# Side-chain swaps in a nanobody against a bacterial nuclear transport factor 2 family protein

Target, a bacterial nuclear transport factor 2 family protein: MNHFIQLLEEELLSADVRQSREKMDQFLSADFFEFGSSGKTYDKKSVLENLRQLELKNSQIADFTIVVEEESLVICSYRLLLNSFPHSFRSSVWCNNNDEWQMRFHQASKID

Starting nanobody (the binder), numbered sequentially like the target: EVQLVESGGGLVQAGGSLRLSCVASGISGNLINMAWYRQPPGNERDWVATIVFSRIEYADSVKGRFTVSRDNAKNTLYLQMNSLEPEDTATYYCWDFNRNIWGQGTLVTVSS

The predicted pose of the binder on its target:
């Protein structure tokens, strides 16, 4: 039985969502930003403008953990596997804004 | 004010089918992040299924027998229940975890 935030993270990793401007717009808060595994930073505008560069091959979530859970805030962490190999440690901040759970912040740290 | 109202419960013989509806009123958006739960008589509320955008997960006890669907034009979430067993007897609730709102439930009784 998976936490609903894990389901949101898994849906966000799908090609169907990552290649759809409309769906990605629904997942990300207006003030979303992230630190990518390469050390570059991205905001919501840059993510939506570069959807084709967001493709992840054979992604899987491992060790999903709820770090903090409150009524309108969830902080989670996990390992991202690409092609079954460890790729990065991930953390996300999800907020419920106006009756909608959206990702506010994401950080990736490359494994190794 | 947003309300969820379940309907379609009733008495059915084992092996039968029912379709439950969860209709939302007073909402300004879609029912995209929803769940079904059930509470058997005298027991705790059990998870049945979750829908996040297009991703659906089911409890093991209902896989292959129950199907979730959504009609955004009608703000309605459905639970199609097939091959019903006496152990499926419960009050069924829908939950909008974006708005943190529960319906009041609809009783399903499965007779042997």
């Amino acid at each position: 039985m998976n936490h609903f935030i894990q389901l949101l993270e898994e849906e966000l990793l799908s090609a169907d969502v990552r290649q759809s401007r409309e769906k990605m717009d629904q997942f990300l808060s207006a003030d979303f930003f992230e630190f990518g595994s390469s050390g570059k930073t991205y905001d919501k505008k840059s993510v939506l403008e570069n959807l084709r560069q967001l493709e992840l091959k054979n992604s899987q979530i491992a060790d999903f953990t709820i770090v903090v859970e409150e009524e309108s805030l969830v902080i989670c962490s996990y390992r991202l596997l690409l092609n079954s190999f460890p790729h990065s440690f991930r953390s996300s901040v999800w907020c419920n804004n106006n009756d909608e759970w959206q990702m506010r912040f994401h950080q990736a740290s490359k494994i190794d | 004010e947003v309300q969820l109202v379940e309907s379609g419960g009733g008495l059915v013989q084992a092996g039968g089918s029912l379709r439950l509806s969860c209709v939302a009123s007073g909402i300004s958006g879609n029912l995209i992040n929803m769940a079904w739960y059930r509470q058997p008589p005298g027991n705790e509320r059990d998870w049945v299924a979750t829908i996040v955008f297009s991703r659906i997960e089911y409890a093991d006890s209902v896989k292959g027998r129950f199907t979730v669907s959504r009609d955004n034009a009608k703000n309605t979430l459905y639970l199609q229940m097939n091959s019903l067993e006496p152990e499926d007897t419960a009050t069924y609730y829908c939950w909008d975890f974006n708005r943190n709102i529960w319906g009041q439930g609809t009783l399903v009784t499965v007779s042997s």

All structures and outcomes here come from computed predictions, and no affinity has been measured.

## Step 1: I32Y

Consider I32Y, which replaces a CDR1 residue that has no steady contact with the target. The swap tends to leave predicted binding about where it was. The tyrosine only grazes target Q26, probably too lightly to matter, although binder Y37 and V52 pick up contacts with target M1 and E11, respectively. The starting design remains the current lead.

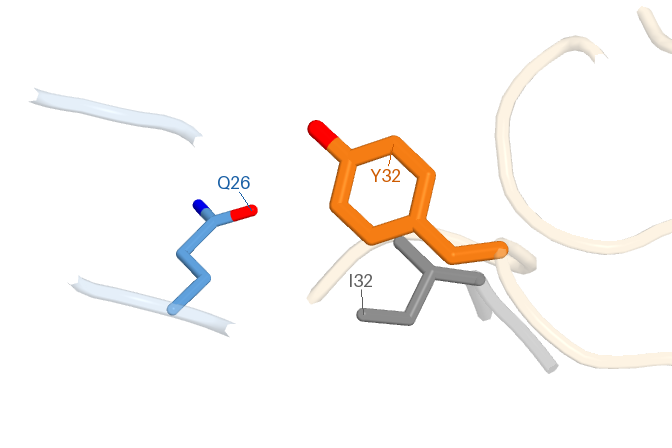
Binder swap I32Y beside target Q26, with the old side chain in gray, the new one in orange and the target in blue. The close-ups each come from a single predicted structure, whose polar contacts are dashed; the text counts only contacts that most of the models share.

## Step 2: I32N/E57D/R99L

Binder I32 makes no lasting contact, while R99 in CDR3 rests against target D99. In CDR2, E57 hydrogen-bonds to target N2, touches L7 and sits near the like charge of E10. When I32N/E57D/R99L is introduced, the modelled complex is tighter, and this variant becomes the current lead.

Binder N32 also lacks a steady contact, and L99 still meets target D99. The shorter D57 keeps target L7 and gives up the bond to N2, but no longer crowds E10. Binder V52 and R55 gain contact with target E11, and W95 with F4. Reduced charge repulsion is a plausible reason, though no single swap can be credited.

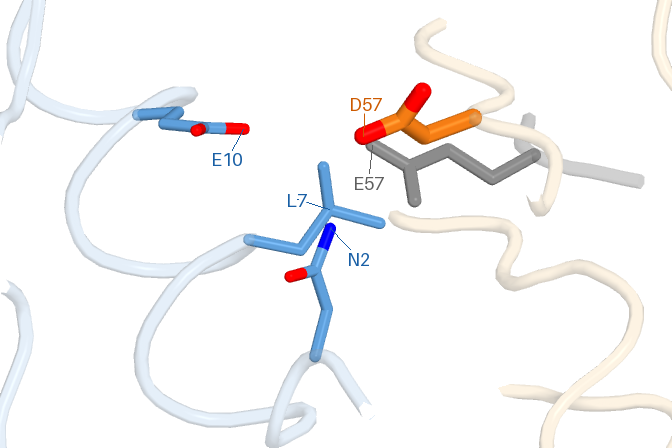
Binder swap E57D with target N2, L7 and E10.

## Step 3: L99Y

L99Y puts an aromatic ring where the binder's leucine lies against target D99. Predicted binding falls sharply, and the swap is dropped. The variant cannot be placed reliably on the target, so its contacts are unknown. Since arginine and leucine both fit here, the rigid ring may be the difficulty.

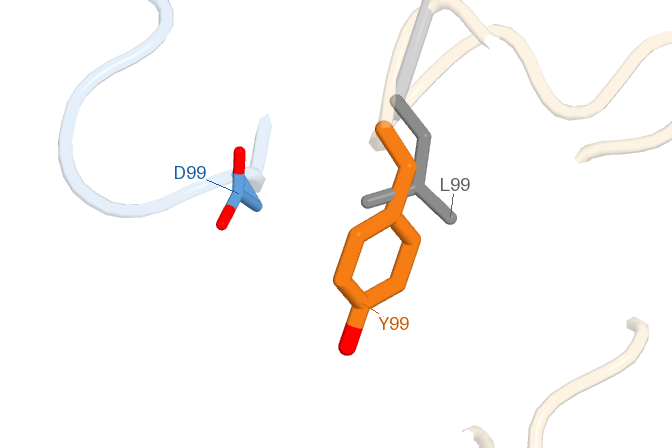
Binder swap L99Y next to target D99.

## Step 4: R55H

Binder R55, in CDR2, lies along target L7, E10 and E11 and forms salt bridges with the glutamates. R55H probably leaves the binder holding the target far less tightly, according to the prediction, and is not kept. No dependable binding mode emerges. Histidine is shorter and mostly uncharged at neutral pH, so it likely serves this acidic stretch of helix poorly.

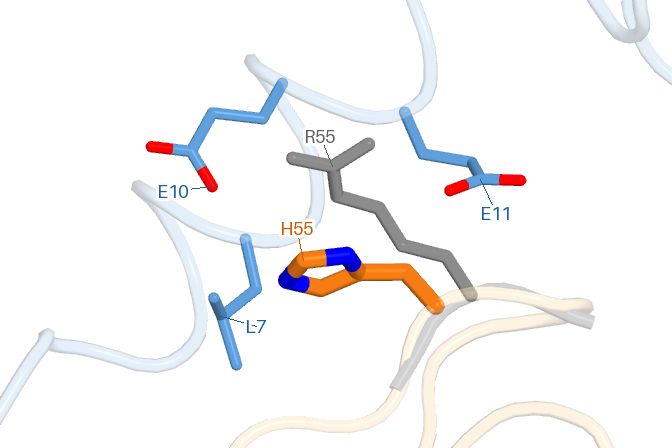
Binder swap R55H with target L7, E10 and E11.

## Step 5: T50S/N98R

Binder T50, in CDR2, touches target L7. N98, in CDR3, bonds through its backbone to target N96, lies against E100 and hydrogen-bonds to the backbone of W101. Binding-wise, the T50S/N98R variant is predicted to be severely impaired, and the current lead stands.

Its position on the target is uncertain. Serine lacks threonine's methyl group, and arginine may be too long to reproduce asparagine's bonding, so either swap could be responsible.

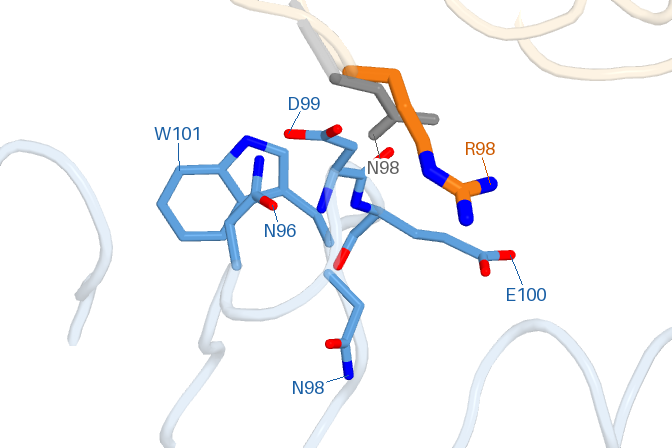
Binder swap N98R, overlaid on the earlier design's pose, with target N96, D99, E100 and W101.

## Step 6: F53Y/D57N/F97L

In CDR2, binder F53 meets target F27, and D57 meets L7. In CDR3, F97 sits against target F4 and bonds through its backbone to W101. Computed binding after F53Y/D57N/F97L is far worse than that of the current lead, so all three are discarded.

The model finds no convincing arrangement for the complex. An added hydroxyl, a lost charge and a lost aromatic ring arrive together, and their effects cannot be separated.

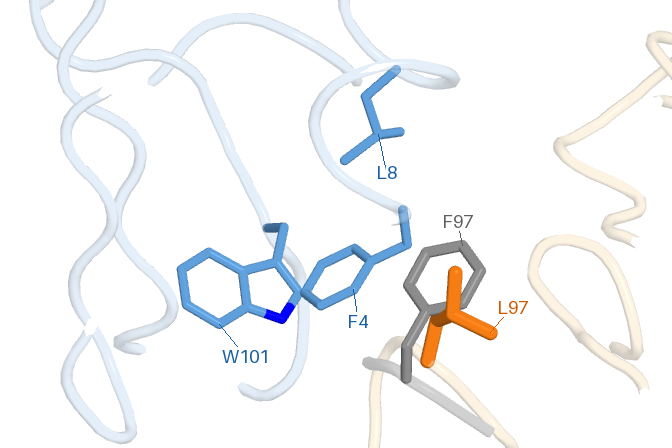
Binder swap F97L, overlaid on the earlier design's pose, with target F4, L8 and W101.

## Step 7: N98S

Consider N98S, which changes only the binder asparagine that engages target N96, E100 and the W101 backbone. It is predicted to weaken binding greatly and is set aside. There is no trustworthy complex to inspect, but serine, though polar, may be too short to bond as the amide does.

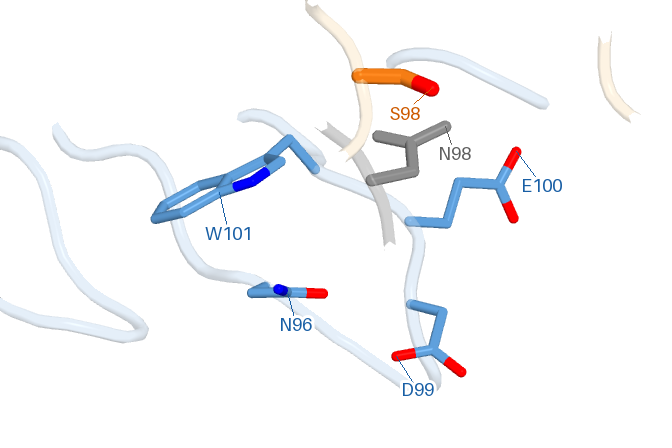
Binder swap N98S with target N96, D99, E100 and W101.

## Step 8: N98T

Threonine offers a hydroxyl and a methyl group in place of that same amide, which sits by target N96, E100 and W101. When N98T is introduced, the predicted complex is much weaker, so asparagine stays. Again the binder has no well-defined placement. Taken with serine, this suggests that the site needs the amide's reach and geometry as well as its polarity.

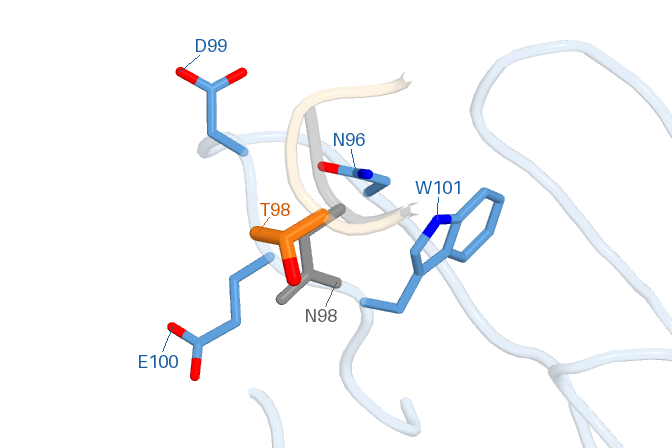
Binder swap N98T, overlaid on the earlier design's pose, with target N96, D99, E100 and W101.

## Step 9: F97Y

F97Y adds a hydroxyl to the binder ring that lies against target F4, at a position whose backbone bonds to W101. Predicted binding rises sharply, making this variant the current lead.

Y97 keeps the same partners, while other binder residues shift. V52 trades target E11 for F4, F53 gains L8, and D57 trades L7 for a hydrogen bond to the N2 backbone. Binder W95 loses target F4. The tyrosine's own contacts do not explain the gain, but the binder may be settling more snugly against the hydrophobic face of the target's helix.

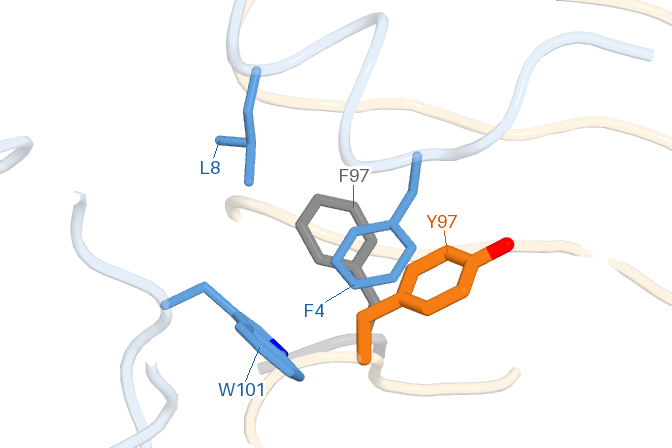
Binder swap F97Y with target F4, L8 and W101.

## Step 10: N30D/N100K

Binder N30, in CDR1, has no steady partner, while N100, in CDR3, hydrogen-bonds to target E71. N30D/N100K probably leaves the binder gripping the target more tightly, by the model's estimate, and both swaps join the current lead.

D30 still makes no regular contact. K100 lies against target E71 and N96 and hydrogen-bonds to S72 and the E71 backbone. Lysine's reach and charge plausibly suit these polar loops, although the swaps are not tested separately.

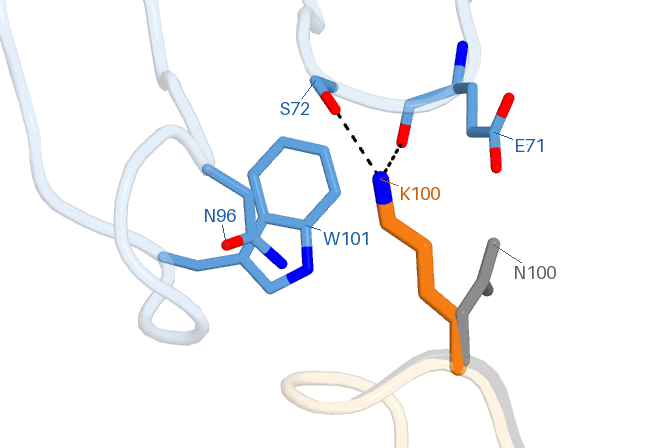
Binder swap N100K with target E71, S72, N96 and W101.

## Step 11: L99R

L99R restores the binder's original arginine at the position touching target D99. Binding-wise, the variant is predicted to be essentially unchanged, so leucine is retained.

R99 touches the aspartate without forming a salt bridge, which may be why its charge brings no benefit. Binder N98 also loses its bond to the target W101 backbone, with no evident net cost. The result hints that R99L is not the main source of the gain in step 2.

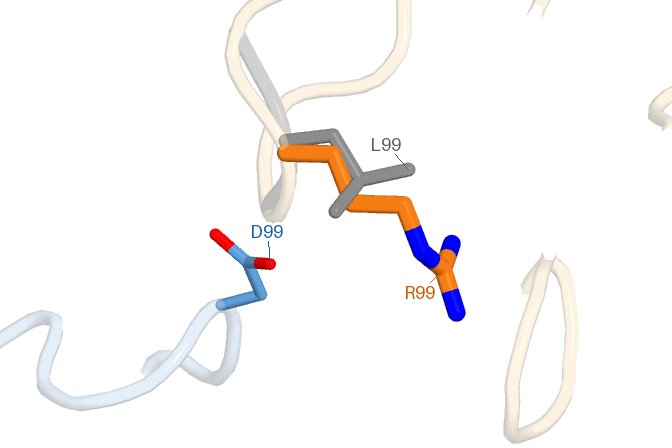
Binder swap L99R next to target D99.

## Step 12: N98W

In the current lead, binder N98 touches target D99 and E100 and bonds to N96 and the W101 backbone. Predicted binding after N98W is far worse, and the swap is rejected. The model cannot settle on a complex. A bulky indole, like the small hydroxyl side chains, probably cannot match the way asparagine fits this loop.

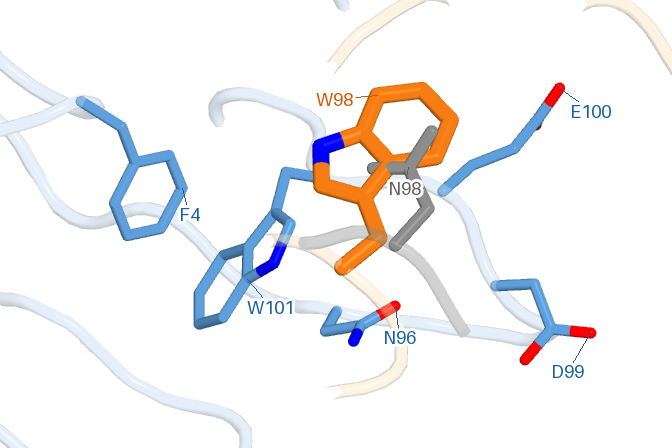
Binder swap N98W with target F4, N96, D99, E100 and W101.

## Step 13: T50S/F53N/Y97F

Binder T50 touches target L7, F53 spans L8, E11, Q26 and F27, and Y97 engages F4 and W101. Consider T50S/F53N/Y97F, which is expected to worsen binding greatly. The current lead is unchanged.

No credible placement is found. Y97F undoes the favorable swap of step 9, and the other two remove nonpolar surface from hydrophobic contacts, so all three could contribute.

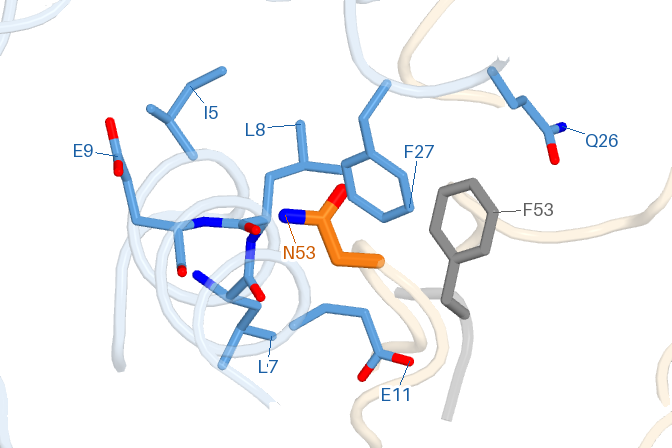
Binder swap F53N, overlaid on the earlier design's pose, with target L7, L8, E11, Q26 and F27.

## Step 14: N32Y/K100G

Binder N32 now brushes target Q26, and K100 engages E71, S72 and N96. When N32Y/K100G is introduced, the computed complex is much weaker, and neither swap is kept.

Y32 likewise only skims target Q26, whereas G100 has no steady contact, and binder R55 loses target L7. Tyrosine at position 32 makes little difference in step 1, so removing the lysine is the likelier cause, though that comparison involves a different background.

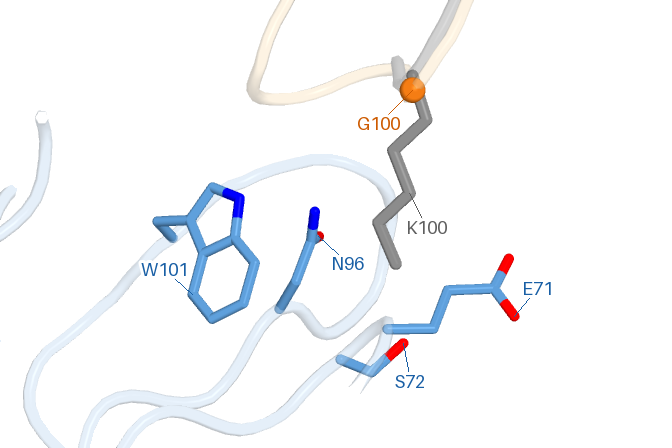
Binder swap K100G with target E71, S72, N96 and W101.

## Step 15: V52L/F53R

In CDR2, binder V52 nestles against target F4, L7 and L8, and F53 covers L8, E11, Q26 and F27. With V52L/F53R, predicted binding goes down, so the current lead holds.

L52 keeps target F4 and L7. R53 keeps F27, bonds to the Q26 and W101 backbones and forms a salt bridge with E100. Neither touches target L8, and binder T50 loses L7. Binder N32 and S54 gain hydrogen bonds, while R55 exchanges its other contacts with target E10 for a salt bridge. The added polar contacts apparently do not repay the lost hydrophobic ones.

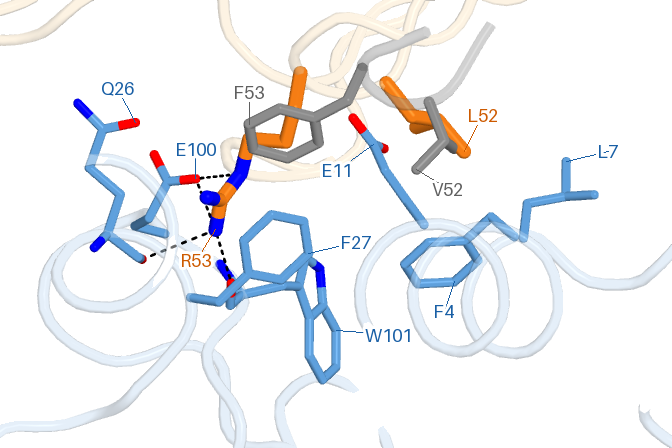
Binder swaps V52L/F53R with target F4, L7, Q26, F27, E100 and W101.

## Step 16: S54K/R55Y

Binder S54, in CDR2, hydrogen-bonds to target E11. R55 touches L7, E10 and E11, bonding to the E10 backbone and forming a salt bridge with E11. S54K/R55Y probably leaves the binder far less tightly attached, as modelled, and is not adopted.

K54 forms salt bridges with target E11 and D16 and a hydrogen bond to S14. Y55 still touches E10 and E11, and both new residues bond to E11 through their backbones, but arginine's salt bridge and L7 contact are gone. Together with R55H, this suggests that a nearby positive charge cannot stand in for R55, although K54 may carry its own cost.

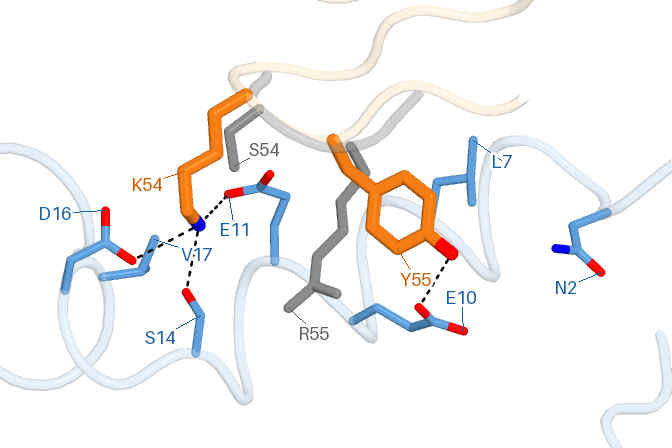
Binder swaps S54K/R55Y with target L7, E10, E11, S14 and D16.

## The resulting design

The best design overall comes from step 10 and carries N30D/I32N/E57D/F97Y/R99L/N100K. Its modelled interface is confident, and it is predicted to bind far better than the starting nanobody.

Final sequence: EVQLVESGGGLVQAGGSLRLSCVASGISGDLNNMAWYRQPPGNERDWVATIVFSRIDYADSVKGRFTVSRDNAKNTLYLQMNSLEPEDTATYYCWDYNLKIWGQGTLVTVSS

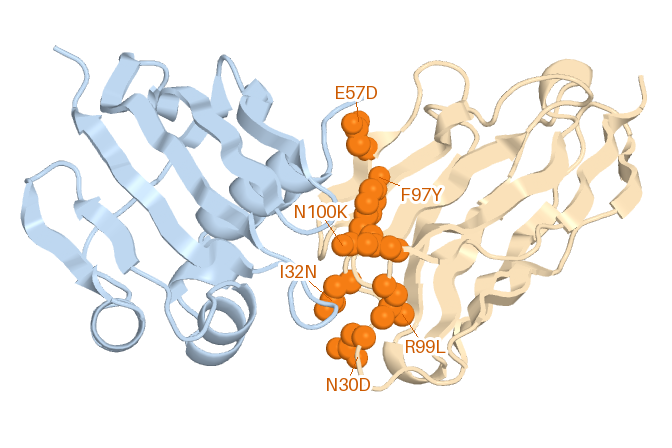
The whole final complex, with the target in pale blue, the binder in pale orange and the side chains that differ from the start as orange spheres.

## What this target wants from a binder

The predictions favor nonpolar cover for target F4, L7, L8 and F27, supplied by binder T50, V52, F53 and Y97, with framework W47 against target M1. Tyrosine over phenylalanine at position 97 is the clearest single gain. Beside this patch, they favor the long, positive R55 at target E10 and E11. Binder S54 bonds to target E11, and the short D57 bonds to N2, though neither is tested alone.

At the target's loops, the predictions favor asparagine at binder position 98, where serine, threonine and tryptophan each cost heavily. Lysine appears to suit position 100, reaching target E71, S72 and N96. Position 99 accepts leucine or arginine but not tyrosine, and CDR1 positions 30 and 32 contribute little direct contact.

The predictions argue against replacing binder N98 or R55, stripping the side chain from position 100, or trading hydrophobic contact around positions 52 and 53 for polar bonds. Variants that gain new salt bridges while giving up established contacts are still expected to bind less well.